# Editing a nanobody against an ArsR family regulator

The target, an ArsR family transcriptional regulator from Desulfovibrionaceae, or possibly one domain of it: MAEKKGFDPDKLRTLIENGKTFSEIKDELDIAPATLKSHLLKLIQLDGKVYEIPEMGTRSFNPKVTKNGLKLSKQKVDALGFTEGKQVKIEKIADGEIKITQLD

The starting nanobody: EVQLVESGGGLVQPGGSLRLSCAASGRTDNVRFMGWYRQAPGKGRELVAGILVRYDLKGYADSVKGRFTISRDNAKNTLYLQMNSLRPEDTAVYYCAFLESSTPGVVGPPYQYWGQGTLVTVSS

Computed backbone of the complex, before any changes:
């Protein structure tokens, strides 16, 4: 049973900095998704710094494979930590799964 | 550099509505968070509503949920706050803020840009 819990900025910050996903943070803090979003806004206000959580909102921004291929927006590329102008390496991990690594 | 100018504040009766605007000029392509904050006399500044730009993900303080709506018009580079069902406790100076994320290769903390504020007074 999820219930609303008090804001714990140190724990939330640590989970974000350790790269935990939205689902992982929600489950570890044992809070509702709306509560986690509210706590994220409070943390941004407290620290004066933007925090972004992996897989938050990914359904809304997932690109589709079309006859023109798979395209990643600049916003998505920036969120994933790639630098404009750098080359990338693409490796097949499995059918429907690839790894993209920035070179240099 | 980003410059922000708020407008739309004023005096309104309880139950009334106001729409605040925050016009931005300059380069905003590195902005990752846009927010409205407010500060009542003798109180600390609090976040009222914000947008995580990459996901267009909006969030609200509990005190304004269901009454306030944050939105933006990318063509006009303008952030809005629609305030409905206003109460005397909403009286405050409202500020808009745009926050950047760190740019790879740039040393130092991310920039924060703030407007000068617009006063909202809710009173009979």

The site spans helical target residues, including Lys37, Leu40, Leu41 and Ile44, and a loop from Gly48 to Ile53. Everything said here about binding, including each structure and outcome, is computed rather than measured.

Numbering runs sequentially along each chain, without an antibody scheme. Every edit is to the nanobody, and each design is compared with the parent sequence, the best so far.

## Design 1: Gly59 to Ala

Gly59, in CDR2, only grazes target Leu41. What does adding a methyl group do?

Result: The rank holds, and the parent sequence stays. Ala59 rests against Leu41 and binder Leu52 gains target Met56, apparently too little to matter.

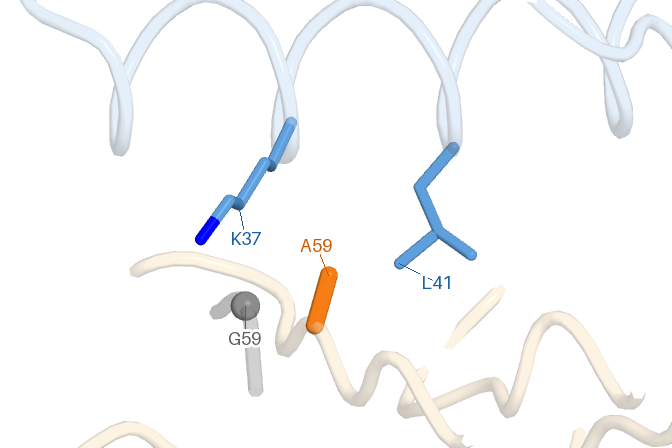
Gly59 to Ala near target Lys37 and Leu41, with the old side chain gray, the new one orange and target residues blue. Throughout, dashed lines are the polar contacts of just the one model drawn; only those that persist from model to model count as bonds in the text.

## Design 2: Tyr55 to Phe, Leu99 to Phe

Tyr55 in CDR2 lies against target Met56 and Phe61, and Leu99 in CDR3 against target Val50. How do two phenylalanines compare?

Result: The predicted effect is neutral, so neither is kept. Phe55 meets target Glu52, Met56 and Ala79, while Phe99 stays on Val50, suggesting an even trade of nonpolar contacts.

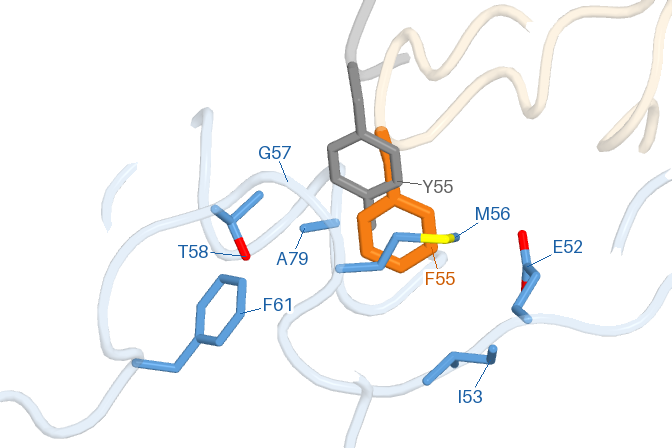
Tyr55 to Phe, with target residues including Glu52, Met56, Phe61 and Ala79.

## Design 3: Phe33 to Lys, Gln112 to His

Phe33 in CDR1 covers target Ile44 and Val50. Gln112 in CDR3 hydrogen-bonds to the backbone of target Gly48. What follows from replacing both?

Result: The design ranks lower and is dropped. Its placement is too uncertain to read contacts from. A charged lysine plausibly suits this nonpolar patch poorly, though the edits are not separated.

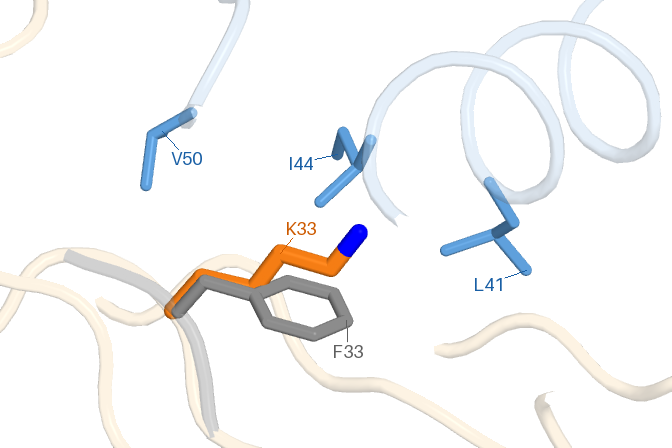
Phe33 to Lys, laid onto the earlier pose, with target Leu41, Ile44 and Val50.

## Design 4: Gly59 to Leu

Gly59 still just brushes target Leu41. How does a longer, branched side chain fare?

Result: This design ranks higher and becomes the parent sequence. Leu59 reaches target Lys37, Leu40 and Leu41, probably filling space that alanine is too short to fill. Binder Leu47 gains target Ile44 and binder Leu99 gains target Lys49, while binder Leu57 loses Lys37.

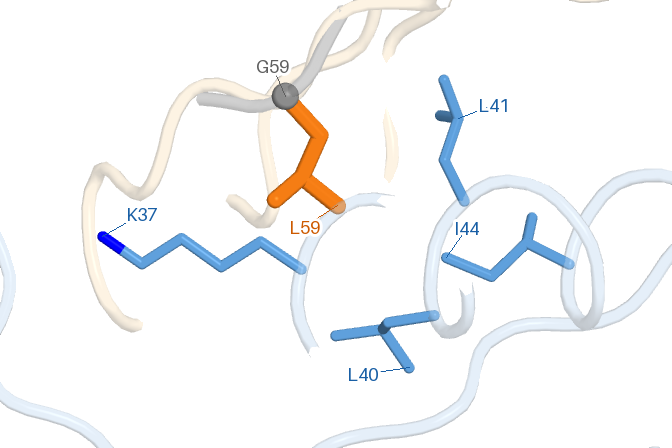
Gly59 to Leu, the old binder laid onto the new pose, with target Lys37, Leu40, Leu41 and Ile44.

## Design 5: Phe33 to Tyr, Arg54 to Val

Phe33 now contacts target Leu41, Ile44 and Val50, and Arg54 in CDR2 leans on target Glu52. What happens when one gains a hydroxyl and the other loses its charge?

Result: The predicted effect is strongly negative, and both edits are discarded. No reliable pose emerges. A buried hydroxyl, the loss of Glu52's positive partner, or both could be responsible.

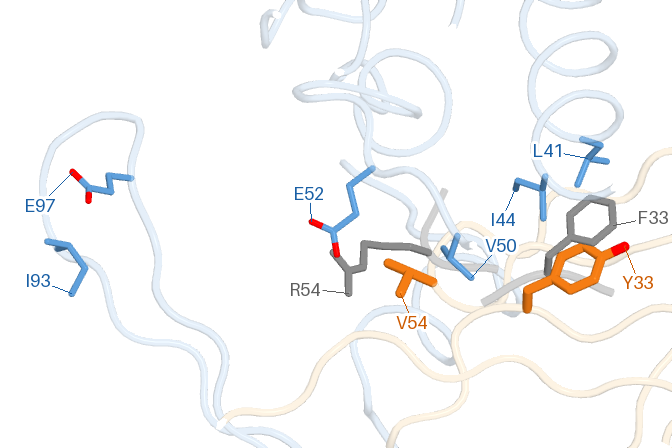
Phe33 to Tyr and Arg54 to Val, with target residues including Leu41, Ile44, Val50 and Glu52.

## Design 6: Val106 to Gly

Val106 in CDR3 has no lasting contact with the target. Does removing its side chain matter?

Result: The design ranks higher, and Gly106 is carried forward. It makes no stable contact either, and binder Arg54 loses its packing against target Glu52. The contacts do not explain the gain; altered loop flexibility is one possibility.

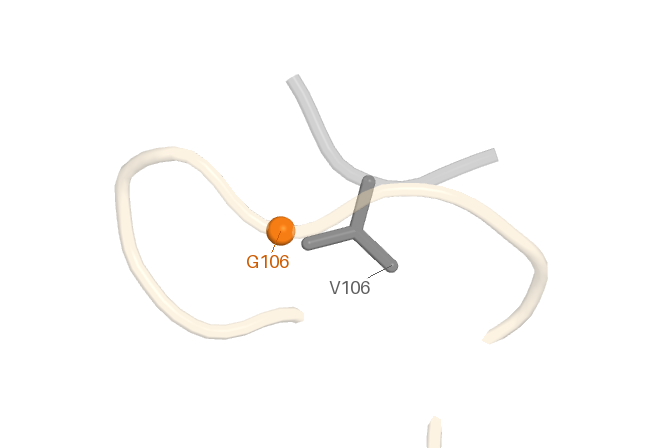
Val106 to Gly, with no target residue close enough to draw.

## Design 7: Arg54 to Lys

In the parent sequence, Arg54 forms a salt bridge with target Glu52. How does another positive residue compare?

Result: The rank is little changed, so arginine stays. Lys54 lies against Glu52 without the bridge, and binder Tyr55 gains a hydrogen bond to the backbone of target Ile53. Retaining the charge may be enough.

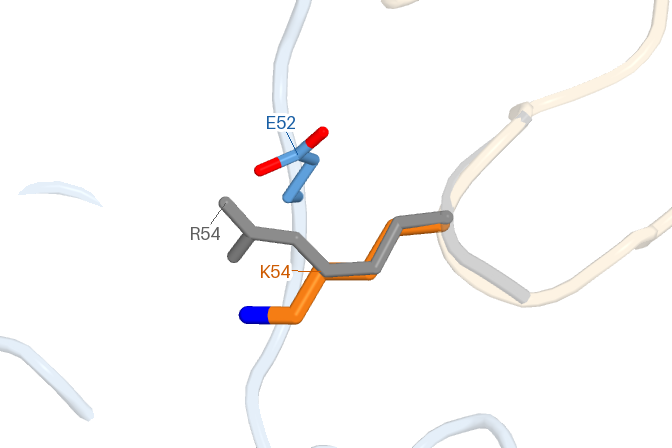
Arg54 to Lys, the old binder laid onto the new pose, with target Glu52.

## Design 8: Tyr55 to Asn, Leu57 to Met

Tyr55 touches target Glu52 and Met56, while its CDR2 neighbor Leu57 touches target Lys37 and Met56. What do a small amide and a flexible nonpolar chain bring?

Result: The predicted effect is positive, and both edits join the parent sequence. Asn55 hydrogen-bonds to the backbone of target Ile53, and Met57 lies against target Phe22 and Lys37. Amides suit exposed backbone and methionine fits well against aromatic rings, so either edit could contribute.

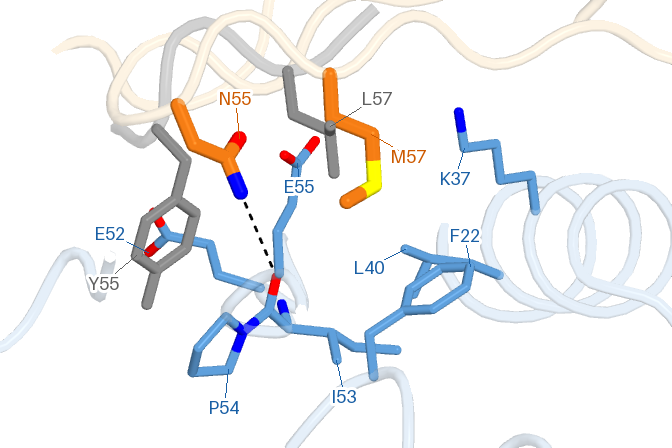
Tyr55 to Asn and Leu57 to Met, with target residues including Phe22, Lys37 and Ile53.

## Design 9: Tyr111 to Gly

Tyr111 in CDR3 makes no regular target contact. What does deleting its ring do?

Result: The design ranks about level and is not kept. Gly111 also stays clear of the target, so the ring seems to add little.

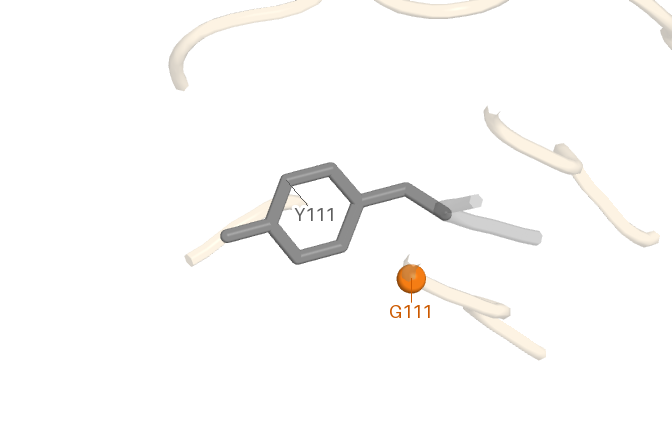
Tyr111 to Gly, with no target residue in drawing range.

## Design 10: Lys58 to Ile, Gln112 to Ser

Lys58 in CDR2 skims target Lys37, and Gln112 bonds to the backbone of target Gly48. How do isoleucine and serine compare?

Result: The predicted effect is negligible, and the parent sequence stands. Ile58 likewise skims Lys37, while Ser112 loses the bond, hinting that it is dispensable.

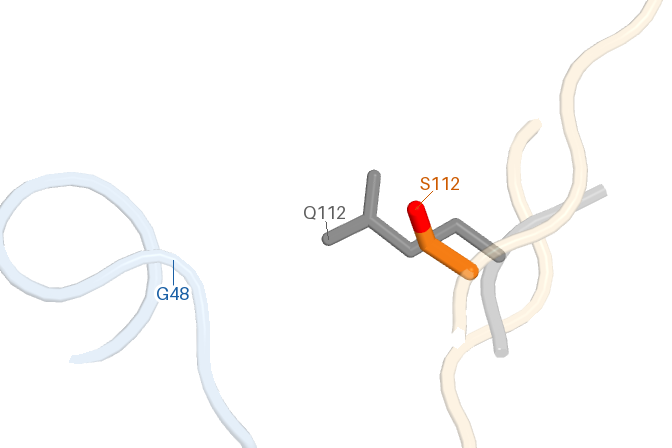
Gln112 to Ser, with target Gly48.

## Design 11: Ser101 to Pro

Ser101 in CDR3 has no consistent target partner. What comes of stiffening the backbone here?

Result: The rank barely moves, and serine stays. Pro101 grazes target Val50 and binder Asn55 meets target Glu55, both apparently minor additions.

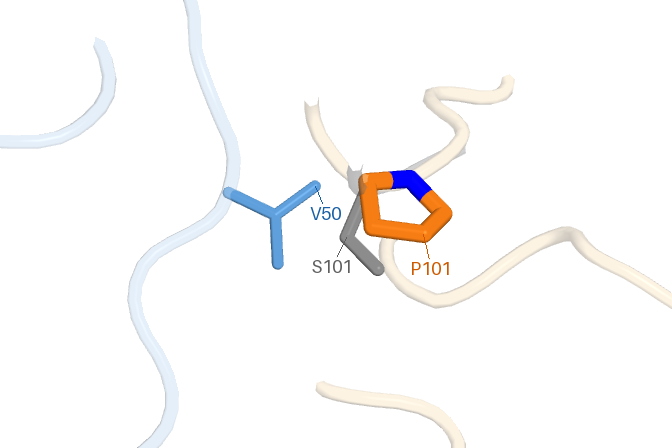
Ser101 to Pro, the old binder laid onto the new pose, with target Val50.

## Design 12: Ser102 to Arg

Ser102, also in CDR3, does not settle against the target. How does a long, positive side chain fare?

Result: The predicted effect is neutral, probably because Arg102 finds no steady partner either. The edit is set aside.

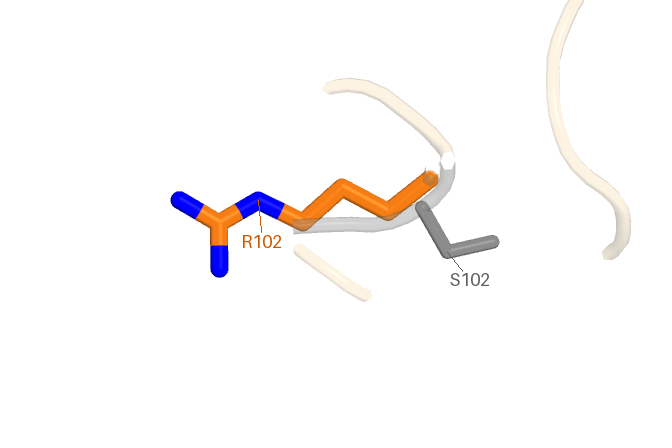
Ser102 to Arg, with no target residue near enough to show.

## Design 13: Ser101 to Glu, Pro109 to Asp

Neither CDR3 residue holds a target contact. What do two negative charges do?

Result: The design ranks alongside the parent sequence, which stays. Binder Pro110 gains target Lys49, but neither acid finds a stable partner, which may explain the tie.

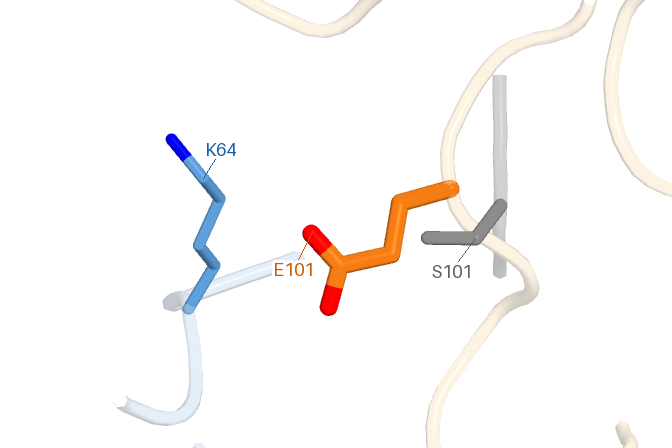
Ser101 to Glu, the old binder laid onto the new pose, with target Lys64.

## Design 14: Glu100 to Leu

Glu100 in CDR3 lightly touches target Val50. How does a nonpolar replacement compare?

Result: The rank is essentially unchanged, so glutamate remains. Leu100 makes no lasting contact, suggesting that it cannot exploit the nearby valine.

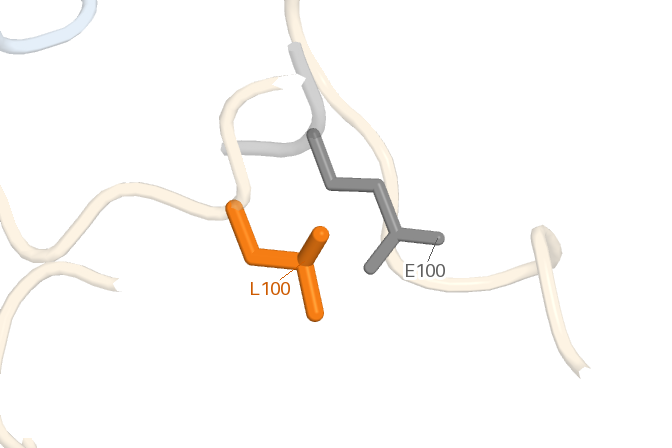
Glu100 to Leu, with no target residue close enough to draw.

## Design 15: Gln112 to Ala

Gln112 retains its hydrogen bond to target Gly48. What does trimming it to alanine do?

Result: The predicted effect is again neutral, and glutamine stays. The bond disappears, while binder Asn55 gains target Phe61 and binder Asp56 gains target Gln75. As with serine, the bond looks optional.

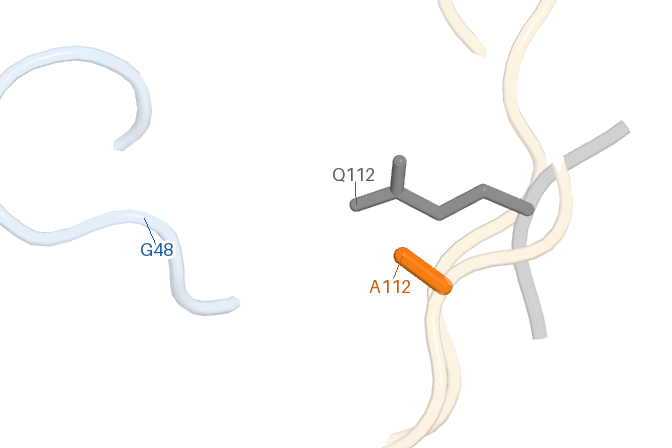
Gln112 to Ala, with target Gly48.

## Design 16: Asp29 to Tyr, Leu59 to Ile

Asp29 in CDR1 has no steady target contact, while Leu59 sits against target Lys37, Leu40 and Leu41. How do a new ring and a leucine isomer fare?

Result: This design ranks lower and is dropped. Tyr29 finds no partner, and Ile59 keeps Lys37 and Leu41 but loses Leu40. Branching nearer the backbone may fit less well, although the tyrosine could share the blame.

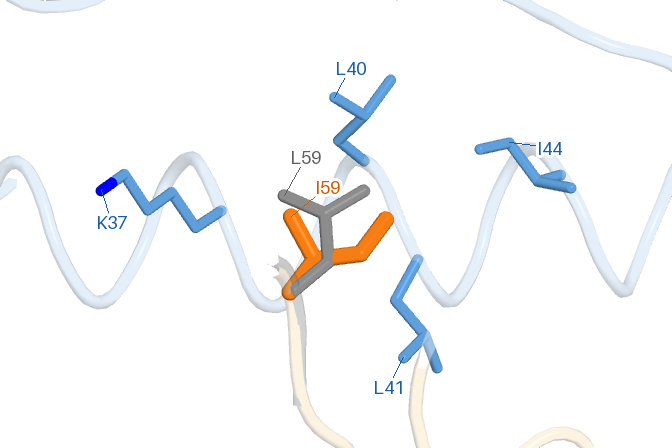
Leu59 to Ile, the old binder laid onto the new pose, with target Lys37, Leu40, Leu41 and Ile44.

## Design 17: Asn30 to Ser

Asn30 in CDR1 lacks a regular target partner. Does a smaller polar residue matter?

Result: The rank stays level, likely because Ser30 is equally unengaged. Asparagine is retained.

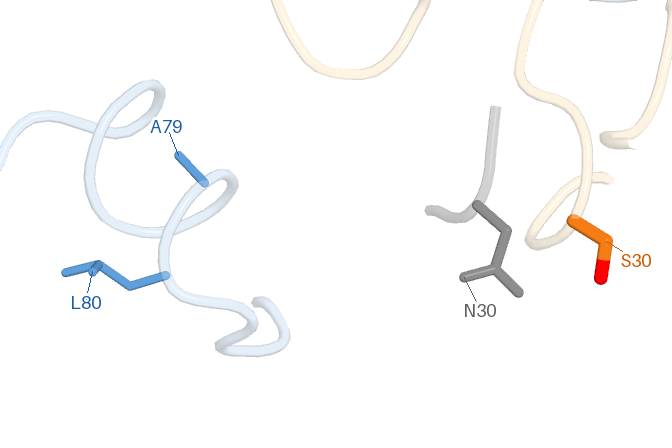
Asn30 to Ser, with target Ala79 and Leu80.

## Design 18: Asp29 to Ser

Asp29 still has no stable target contact. What does removing its charge do?

Result: The predicted effect is negligible, and the parent sequence stands. Ser29 makes no firm contact either, so the charge seems unimportant.

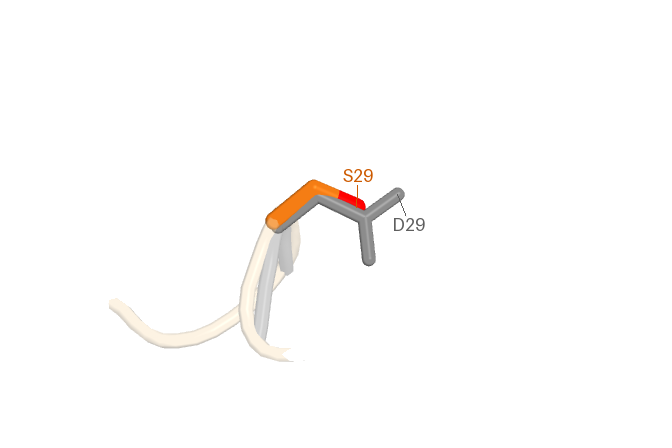
Asp29 to Ser, the old binder laid onto the new pose, with no target residue in range.

## The overall best

Design 8 is the best, carrying Tyr55 to Asn, Leu57 to Met, Gly59 to Leu and Val106 to Gly. It ranks far higher than the start, and its predicted interface is moderately confident.

Its sequence: EVQLVESGGGLVQPGGSLRLSCAASGRTDNVRFMGWYRQAPGKGRELVAGILVRNDMKLYADSVKGRFTISRDNAKNTLYLQMNSLRPEDTAVYYCAFLESSTPGGVGPPYQYWGQGTLVTVSS

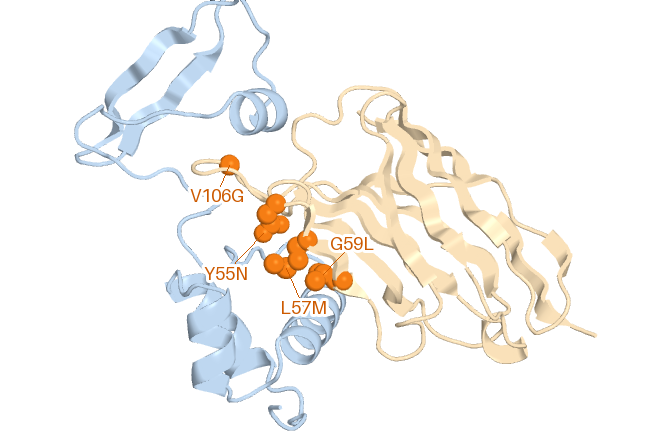
The whole final complex, target pale blue and binder pale orange, with side chains that differ from the start as orange spheres.

## What this target wants

The predictions favor nonpolar cover for target Leu40, Leu41, Ile44 and Val50, supplied chiefly by binder Phe33, Leu47, Leu59 and Leu99. The clearest preference is leucine at binder position 59, where it spans target Lys37, Leu40 and Leu41. Glycine and alanine appear too small there, and isoleucine may have the wrong shape.

Around this core, they favor binder Asn55 bonding to the backbone of target Ile53, paired with binder Met57 against target Phe22 and Lys37. Arginine or lysine at binder position 54 suits target Glu52. Binder Asp62 also hydrogen-bonds to target Ser38, though its importance is untested. Glycine is favored over valine at binder position 106, for reasons the contacts leave open.

The predictions offer little reward for most other CDR3 edits tried, or for preserving the bond from binder Gln112. They caution against a charge or hydroxyl at binder position 33 and against removing the positive charge at 54, although each warning comes from a paired edit.